# Designing a minibinder against an archaeal Lrp/AsnC regulator

The binder covers the face of a β-sheet on an archaeal Lrp/AsnC family transcriptional regulator. Leucine and isoleucine side chains fill the middle of this surface, with a valine- and tyrosine-rich loop on one side, a cluster of charged residues on another, and an exposed strand along the edge. The 72-residue binder lays its second helix across the sheet, while its N-terminal segment runs beside the edge strand.

Target sequence: MLKALILINTDSGAESEVSEKLLEIPAVKAVHIVYGVYDIIVEMEVEGYEELRSTVSKIRSIPRVRSTTTLIVTR

Starting binder: MEFKSLEEFLEYAKQQIEQAKKEGNKEEAISVAKTVVIAAAIYAKENGGQLSPEVLELLREIVKAVEEFLNS

Predicted structure:
């Protein structure tokens, strides 16, 4: 299992809408709307790097997602 | 953009804080610090509740840098 945090910026006001779409993705384990330089933090678990890239691509396709940043959880 | 460790992410966050200081943007510095603290907490949860001494020092440095900027 590969664990990652995905840090997301959305259009202003789109945070709840984007969060609902994120929760439909099986690899997404939790979604946190935050008040910071990023709008949303997603906890993600995938089988490997190929699934990670595929899932990030799906996230970036959600309407009103502006950017994503991936932080791999190591240990 | 992709970070392979929390240490890399925190080093990047320090650069964001330095940029905010150059711009006189205290709100941005606060925003970076808040995100860093939240991301580190979630990371620790996923990593068995542990953060390395190196990560903890970086977090302390970030918080201190922002506090000093806010009080300047």
């Amino acid at each position: 299992m590969l664990k990652a945090l995905i840090l997301i910026n959305t259009d202003s006001g789109a945070e709840s809408e984007v969060s609902e779409k994120l929760l439909e993705i099986p690899a997404v384990k939790a979604v946190h709307i935050v008040y910071g330089v990023y709008d949303i933090i997603v906890e993600m678990e995938v089988e490997g790097y190929e699934e990670l890239r595929s899932t990030v691509s799906k996230i970036r396709s959600i309407p009103r997602v502006r950017s994503t940043t991936t932080l791999i959880v190591t240990r | 953009m992709e970070f392979k460790s929390l240490e890399e992410f925190l080093e990047y966050a320090k650069q964001q804080i330095e940029q905010a200081k150059k711009e006189g943007n205290k709100e941005e510095a606060i925003s970076v610090a808040k995100t860093v603290v939240i991301a580190a907490a979630i990371y620790a949860k996923e990593n068995g509740g542990q953060l390395s001494p190196e990560v903890l020092e970086l977090l302390r440095e970030i918080v201190k840098a922002v506090e000093e900027f806010l009080n300047s």

All structures and binding outcomes here are computational predictions, with nothing measured at the bench. Each variant is built from and compared with the parent, meaning the leading design at that point.

## Helix 2 across the sheet

T35W replaces binder Thr35, which hydrogen-bonds to the backbone of target Val37 and rests against Val37 and Tyr38. The variant is predicted to bind far more weakly than the starting design. It has no reliable placement on the target, so its contacts are unknown. Tryptophan lacks the threonine hydroxyl and is probably too large to sit this close to the loop.

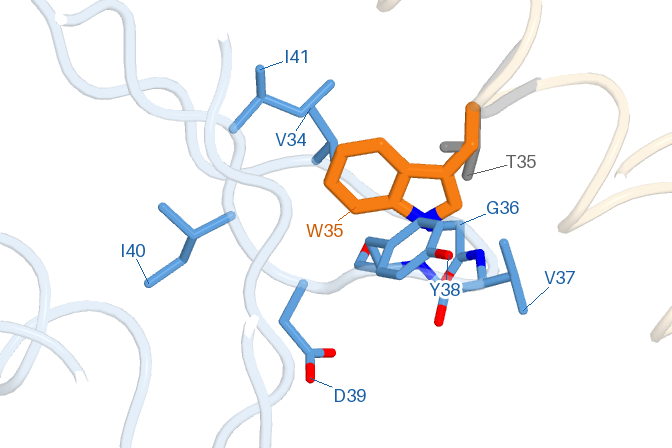
T35W overlaid on the parent's pose, with the old side chain gray, the new one orange, and target residues including Val37 and Tyr38 blue. The close-ups each come from a single predicted structure, whose polar contacts are dashed; the text follows the consensus of the predictions, so the two can differ.

Y43S and E46R come together. Binder Tyr43 lies against target Leu71 and Val73 and hydrogen-bonds to Thr74, while binder Glu46 forms a salt bridge with target Lys3 near the like charges of Glu43 and Glu45. Predicted binding is much weaker, and the pose is uncertain. Serine cannot cover the surface that tyrosine does, which is a plausible cause, though the arginine may contribute.

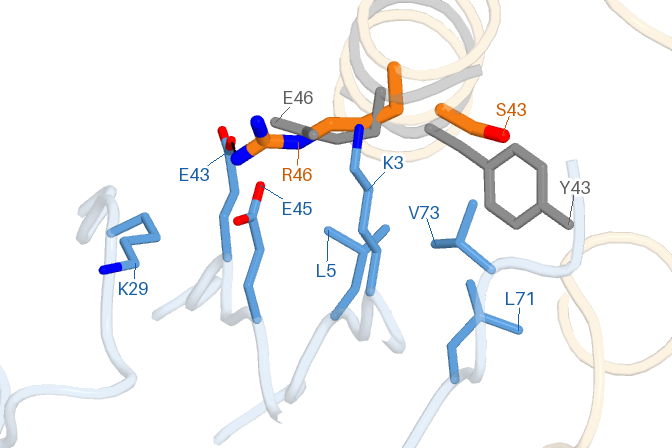
Y43S and E46R with target Lys3, Glu43, Glu45, Leu71 and Val73.

A39R changes a binder alanine that only grazes target Leu5 and Ile41. This variant is expected to bind far more weakly, and no dependable complex emerges. Arginine would probably force a long, charged side chain into the hydrophobic middle of the sheet.

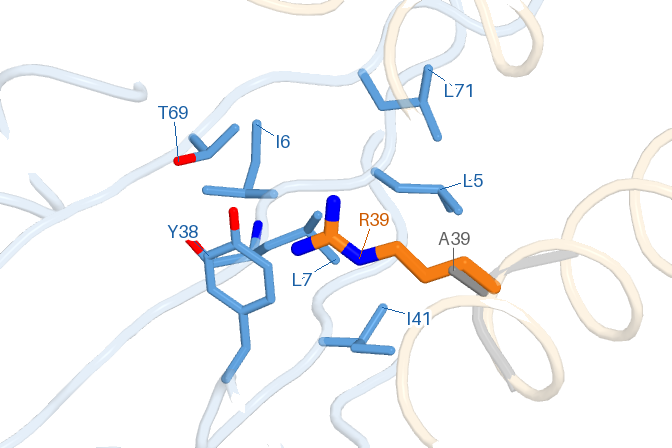
A39R overlaid on the parent's pose, near target Leu5, Leu7, Ile41 and Leu71.

## The target's loop and edge strand

K4Q alters binder Lys4, which brushes target Ile72 and Thr74, and S31A alters binder Ser31, which hydrogen-bonds to the backbone of target Val37. The pair is predicted to bind more tightly and becomes the parent. Binder Ala31 now nestles against target Gly36 and Val37, and binder Gln4 lightly touches target Tyr49, Ile72 and Thr74. A small nonpolar group may suit the loop better than a hydroxyl, but either mutation could supply the gain.

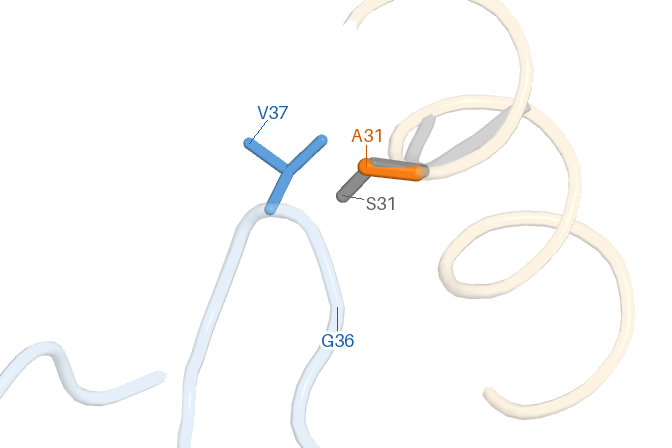
S31A beside target Gly36 and Val37.

E28V is combined with T35L. Binder Glu28 has only a glancing contact with target Val37, whereas binder Thr35 bonds to that residue's backbone and touches target Tyr38. The prediction is for much weaker binding, without a trustworthy pose. Leucine, like tryptophan, is larger than threonine and cannot make its side-chain hydrogen bond, so position 35 is the likelier cause.

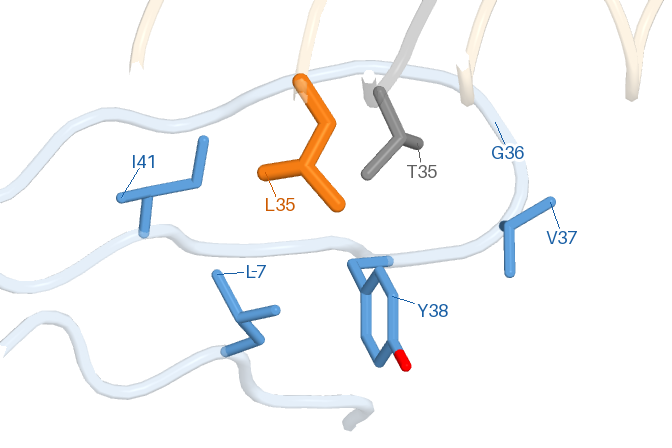
T35L with target Leu7, Val37, Tyr38 and Ile41.

Y12L and Y43Q replace two binder tyrosines. The first skims target Tyr38, and the second covers target Leu71 and Val73 while hydrogen-bonding to Ile72 and Thr74. Modelled binding weakens sharply, and the binder's position is unresolved. Glutamine can form hydrogen bonds but lacks a broad ring, which suggests that polarity alone is insufficient at position 43. An effect of Y12L cannot be excluded.

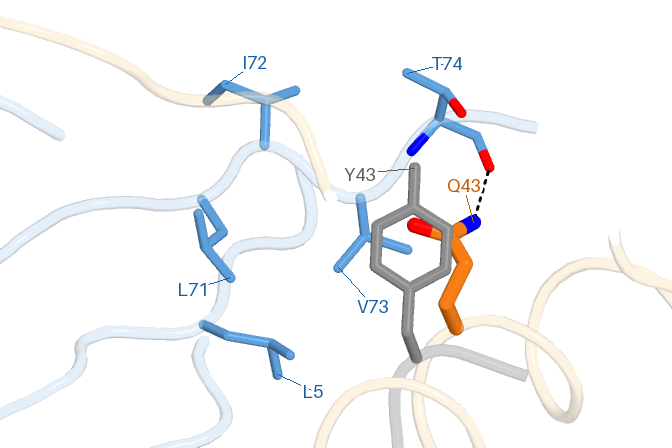
Y43Q beside target Leu71, Ile72, Val73 and Thr74.

T35W returns alongside Y43R, changing both the binder threonine that bonds to target Val37 and the binder tyrosine that spans target Leu71 to Thr74. The combination is predicted to bind far more weakly, with no credible docked arrangement. T35W causes a large loss by itself in the starting design, so this says little about arginine at position 43.

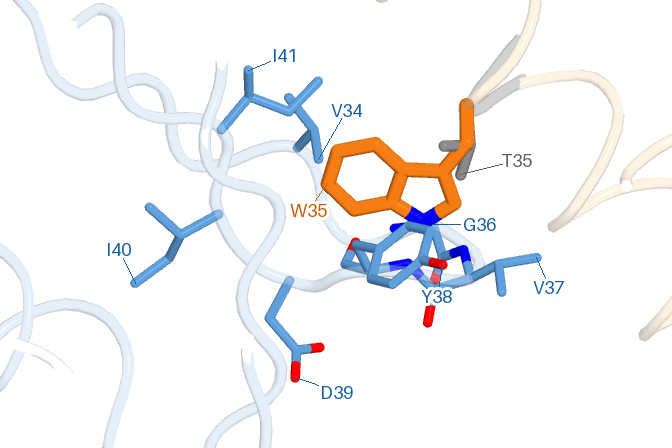
T35W overlaid on the parent's pose, among target Val34, Val37, Tyr38 and Ile41.

## The sheet's centre and its borders

S5N changes binder Ser5, in light contact with target Leu71 and Ile72, and A39V changes binder Ala39, just within reach of target Leu5 and Ile41. This variant is predicted to bind much more tightly, and both mutations carry forward.

Binder Val39 reaches target Leu7, while binder Asn5 remains peripheral. Elsewhere, binder Glu46 gains contact with target Glu43, binder Ala31 loses target Val37, and binder Lys34 loses its hydrogen bond to target Tyr35. Valine plausibly fills a small hydrophobic space that alanine leaves open and arginine cannot fit, although its effect is not separated from that of S5N.

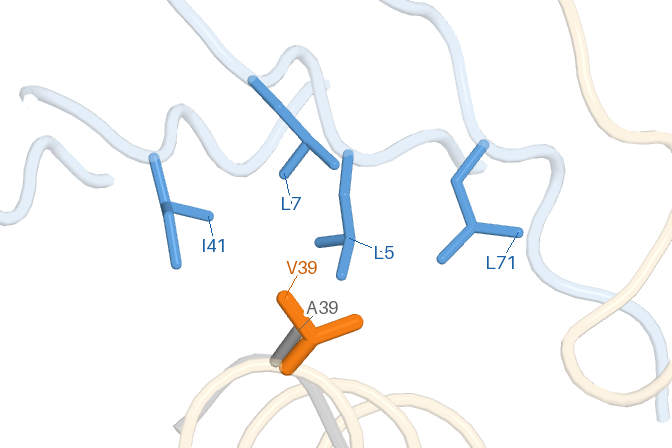
A39V among target Leu5, Leu7, Ile41 and Leu71.

K45L and E46K act at the charged cluster, where binder Lys45 pairs with target Glu43 and binder Glu46 with target Lys3. Predicted binding is about the same, so the parent stays. Binder Leu45 makes no lasting contact, but binder Lys46 forms salt bridges with target Glu43 and Glu45. The new charge pairs may simply compensate for the old ones.

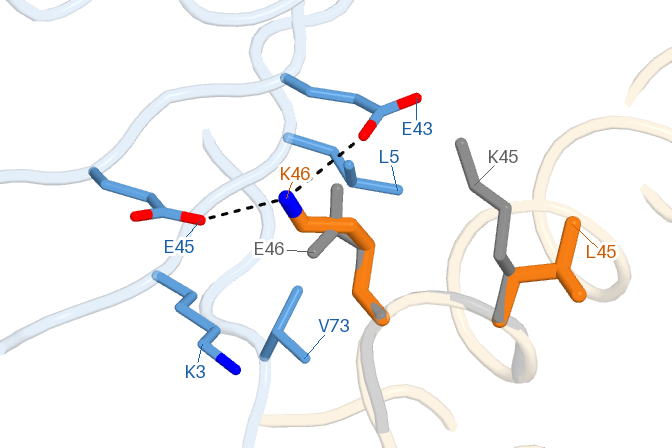
K45L and E46K facing target Lys3, Glu43 and Glu45.

K34S shortens binder Lys34, which by now hardly meets target Tyr35. Tighter binding is predicted, making this the new parent. Binder Ser34 sits against target Tyr35 and hydrogen-bonds to its backbone. A short side chain probably holds that bond at less cost in flexibility than lysine. Contacts also shift farther away: binder Ile38 gains target Ile41, binder Glu46 trades close contact with target Glu43 for Val73, and binder Asn47 leaves target Arg75.

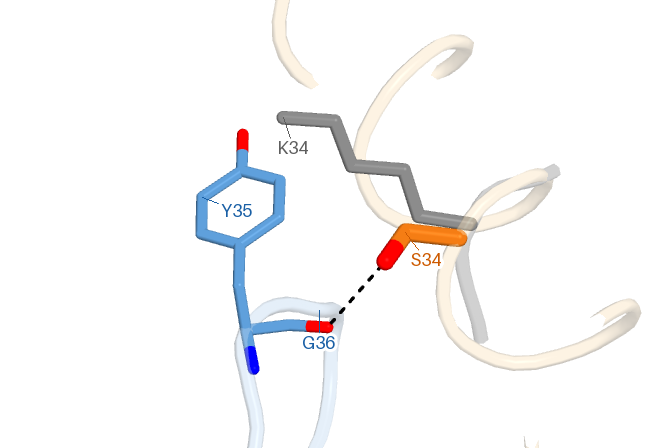
K34S next to target Tyr35 and Gly36.

## The strand pairing

M1L and F3N modify the binder's N-terminus. Its Met1 and Phe3 both touch target Thr69, the phenylalanine also covers target Leu71, and their backbones pair with the target strand at Thr70 and Ile72. The variant is computed to bind far more weakly and has no well-defined pose. Both new residues could still form backbone hydrogen bonds, so the pairing may depend on side-chain support. Loss of the phenyl ring is the more drastic change and the stronger suspect.

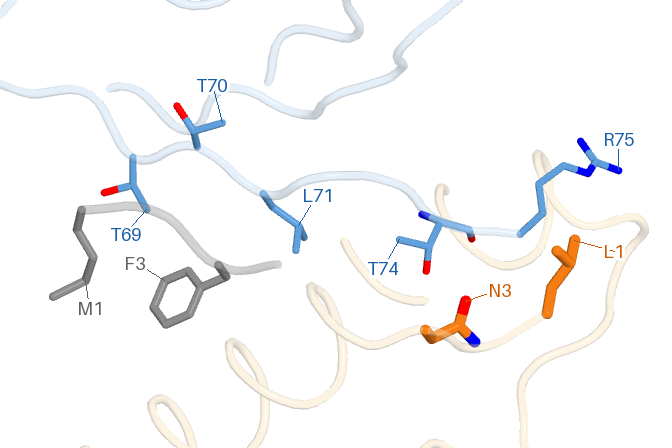
M1L and F3N overlaid on the parent's pose, along target Thr69, Thr70 and Leu71.

## Helix 2 and its neighbouring contacts

I42L is paired with E46L. Binder Ile42 contacts target Leu5, His32, Ile41 and Glu43, while binder Glu46 bridges to target Lys3, touches Val73 and sits near the negative Glu43. The variant is predicted to bind more tightly and takes over as parent.

Binder Leu42 retains target Leu5, His32 and Ile41. Binder Leu46 lies against target Leu5, Glu43 and Val73, and its backbone hydrogen-bonds to target Lys3. Binder Lys45 also settles against target Glu43. Wider hydrophobic coverage and relief of charge repulsion probably outweigh the lost salt bridge, though neither mutation is tested alone.

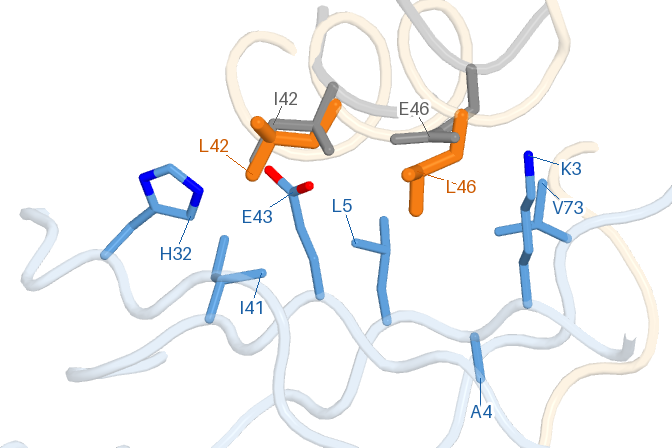
I42L and E46L with target Lys3, Leu5, His32, Ile41, Glu43 and Val73.

S34A and I38T change binder Ser34, hydrogen-bonded to target Tyr35, and binder Ile38, which leans on target Val34. There is essentially no change in predicted binding, and neither is kept. Binder Ala34 still touches target Tyr35 without the hydrogen bond, and binder Thr38 meets target Ile41. The benefit of K34S may therefore owe as much to small size as to the hydroxyl.

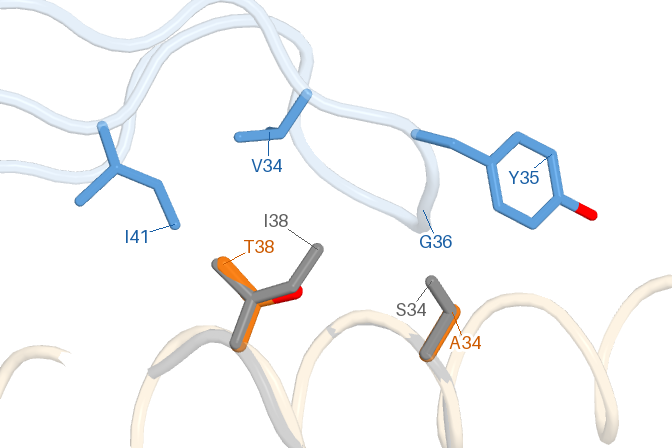
S34A and I38T near target Val34, Tyr35 and Ile41.

F9Y adds a hydroxyl to binder Phe9, which reaches from helix 1 to target Leu7, Tyr38 and Leu71. It comes with E28N, at a binder position that grazes target Val37. The variant is expected to bind about as tightly as the parent, which is retained. Binder Tyr9 keeps the target leucines but loses Tyr38, binder Asn28 has no persistent contact, and binder Ser34 loses its bond to target Tyr35. Either ring seems adequate to cover the leucines.

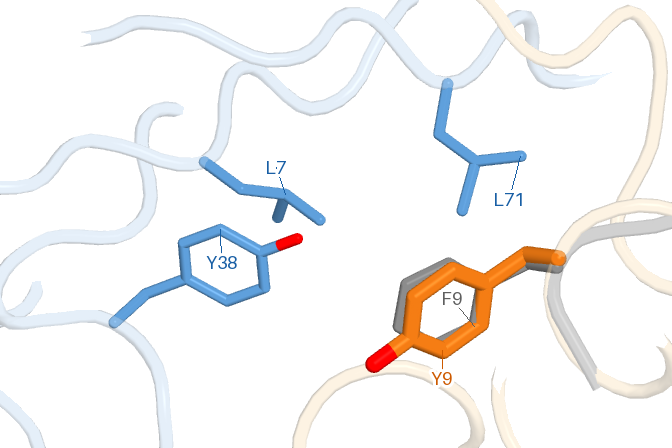
F9Y among target Leu7, Tyr38 and Leu71.

N47T replaces binder Asn47, which hydrogen-bonds to the backbone of target Thr74. Predicted binding holds level, and the mutation is not adopted. The threonine rests against target Arg75 instead, apparently exchanging one modest rim contact for another.

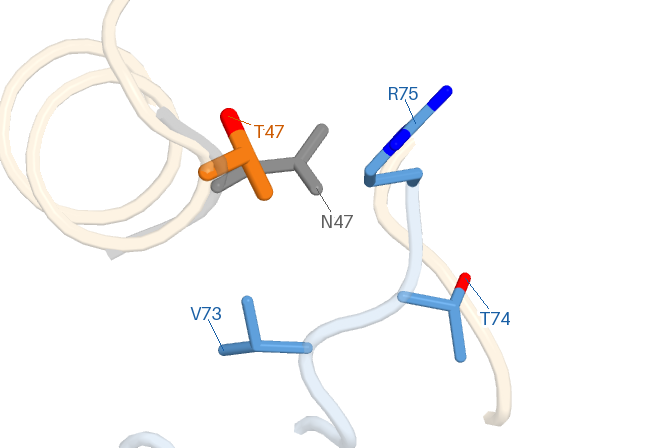
N47T beside target Val73, Thr74 and Arg75.

E2M changes binder Glu2, which lies against target Thr70, while S34A again removes the binder hydroxyl that bonds to target Tyr35. Modelled binding is comparable to the parent's, so the parent stands. Binder Met2 touches target Thr70 and Ile72, and binder Ala34 stays against target Tyr35. The added contact brings no evident gain, and the serine's hydrogen bond again looks dispensable, though small opposing effects could cancel.

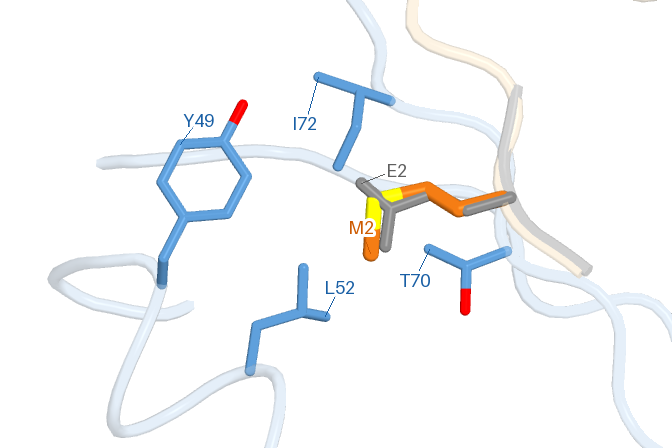
E2M with target Tyr49, Leu52, Thr70 and Ile72.

L42K and L46E replace binder Leu42, which contacts target Leu5, His32 and Ile41, and binder Leu46, which contacts target Leu5, Glu43 and Val73. The variant is predicted to bind much more weakly and cannot be placed reliably. Earlier parents accommodate glutamate at position 46, so the likelier cause is a lysine charge pressed against the hydrophobic sheet.

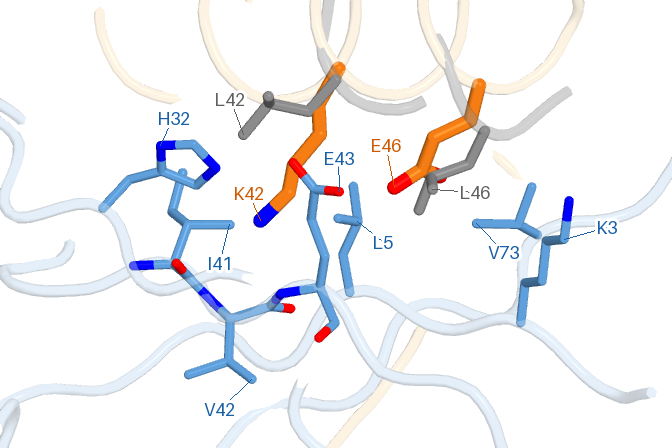
L42K and L46E overlaid on the parent's pose, near target Leu5, His32, Ile41 and Glu43.

## The whole interface

The best design overall carries K4Q, S5N, S31A, K34S, A39V, I42L and E46L. It is predicted to bind far more tightly than the starting design, and its interface is modelled with confidence. In this complex, binder Gln4 also hydrogen-bonds to target Tyr49.

Final binder: MEFQNLEEFLEYAKQQIEQAKKEGNKEEAIAVASTVVIVAALYAKLNGGQLSPEVLELLREIVKAVEEFLNS

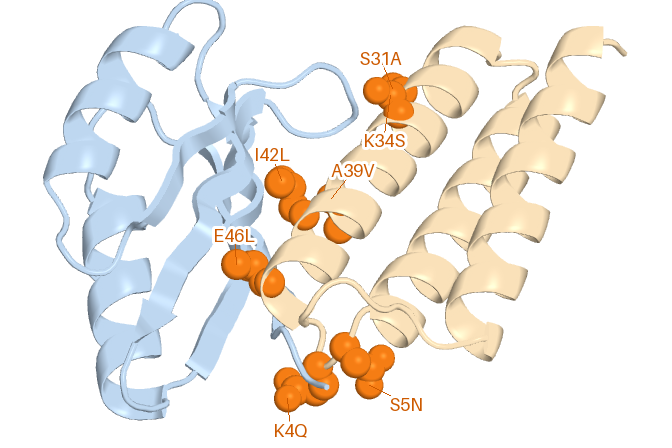
The final complex, with the target pale blue, the binder pale orange, and side chains that differ from the start as orange spheres.

The predictions favor a binder that covers the sheet with moderately sized hydrophobic side chains: valine at binder position 39 and leucines at 42 and 46, with an aromatic ring at 9 alongside. Against the target's loop they favor small residues, namely alanine at binder position 31, serine or alanine at 34, and a hydrogen-bonding threonine at 35. Along the edge strand they favor keeping the backbone pairing and binder Phe3 and Tyr43. Several of these preferences rest on paired mutations and remain inferences.

Binder positions 2, 28, 38, 45 and 47 appear to tolerate some change. The changes to avoid, going by the predictions, are added bulk at 35, a long charged side chain at 39 or 42, and loss of the aromatic ring at 3 or 43.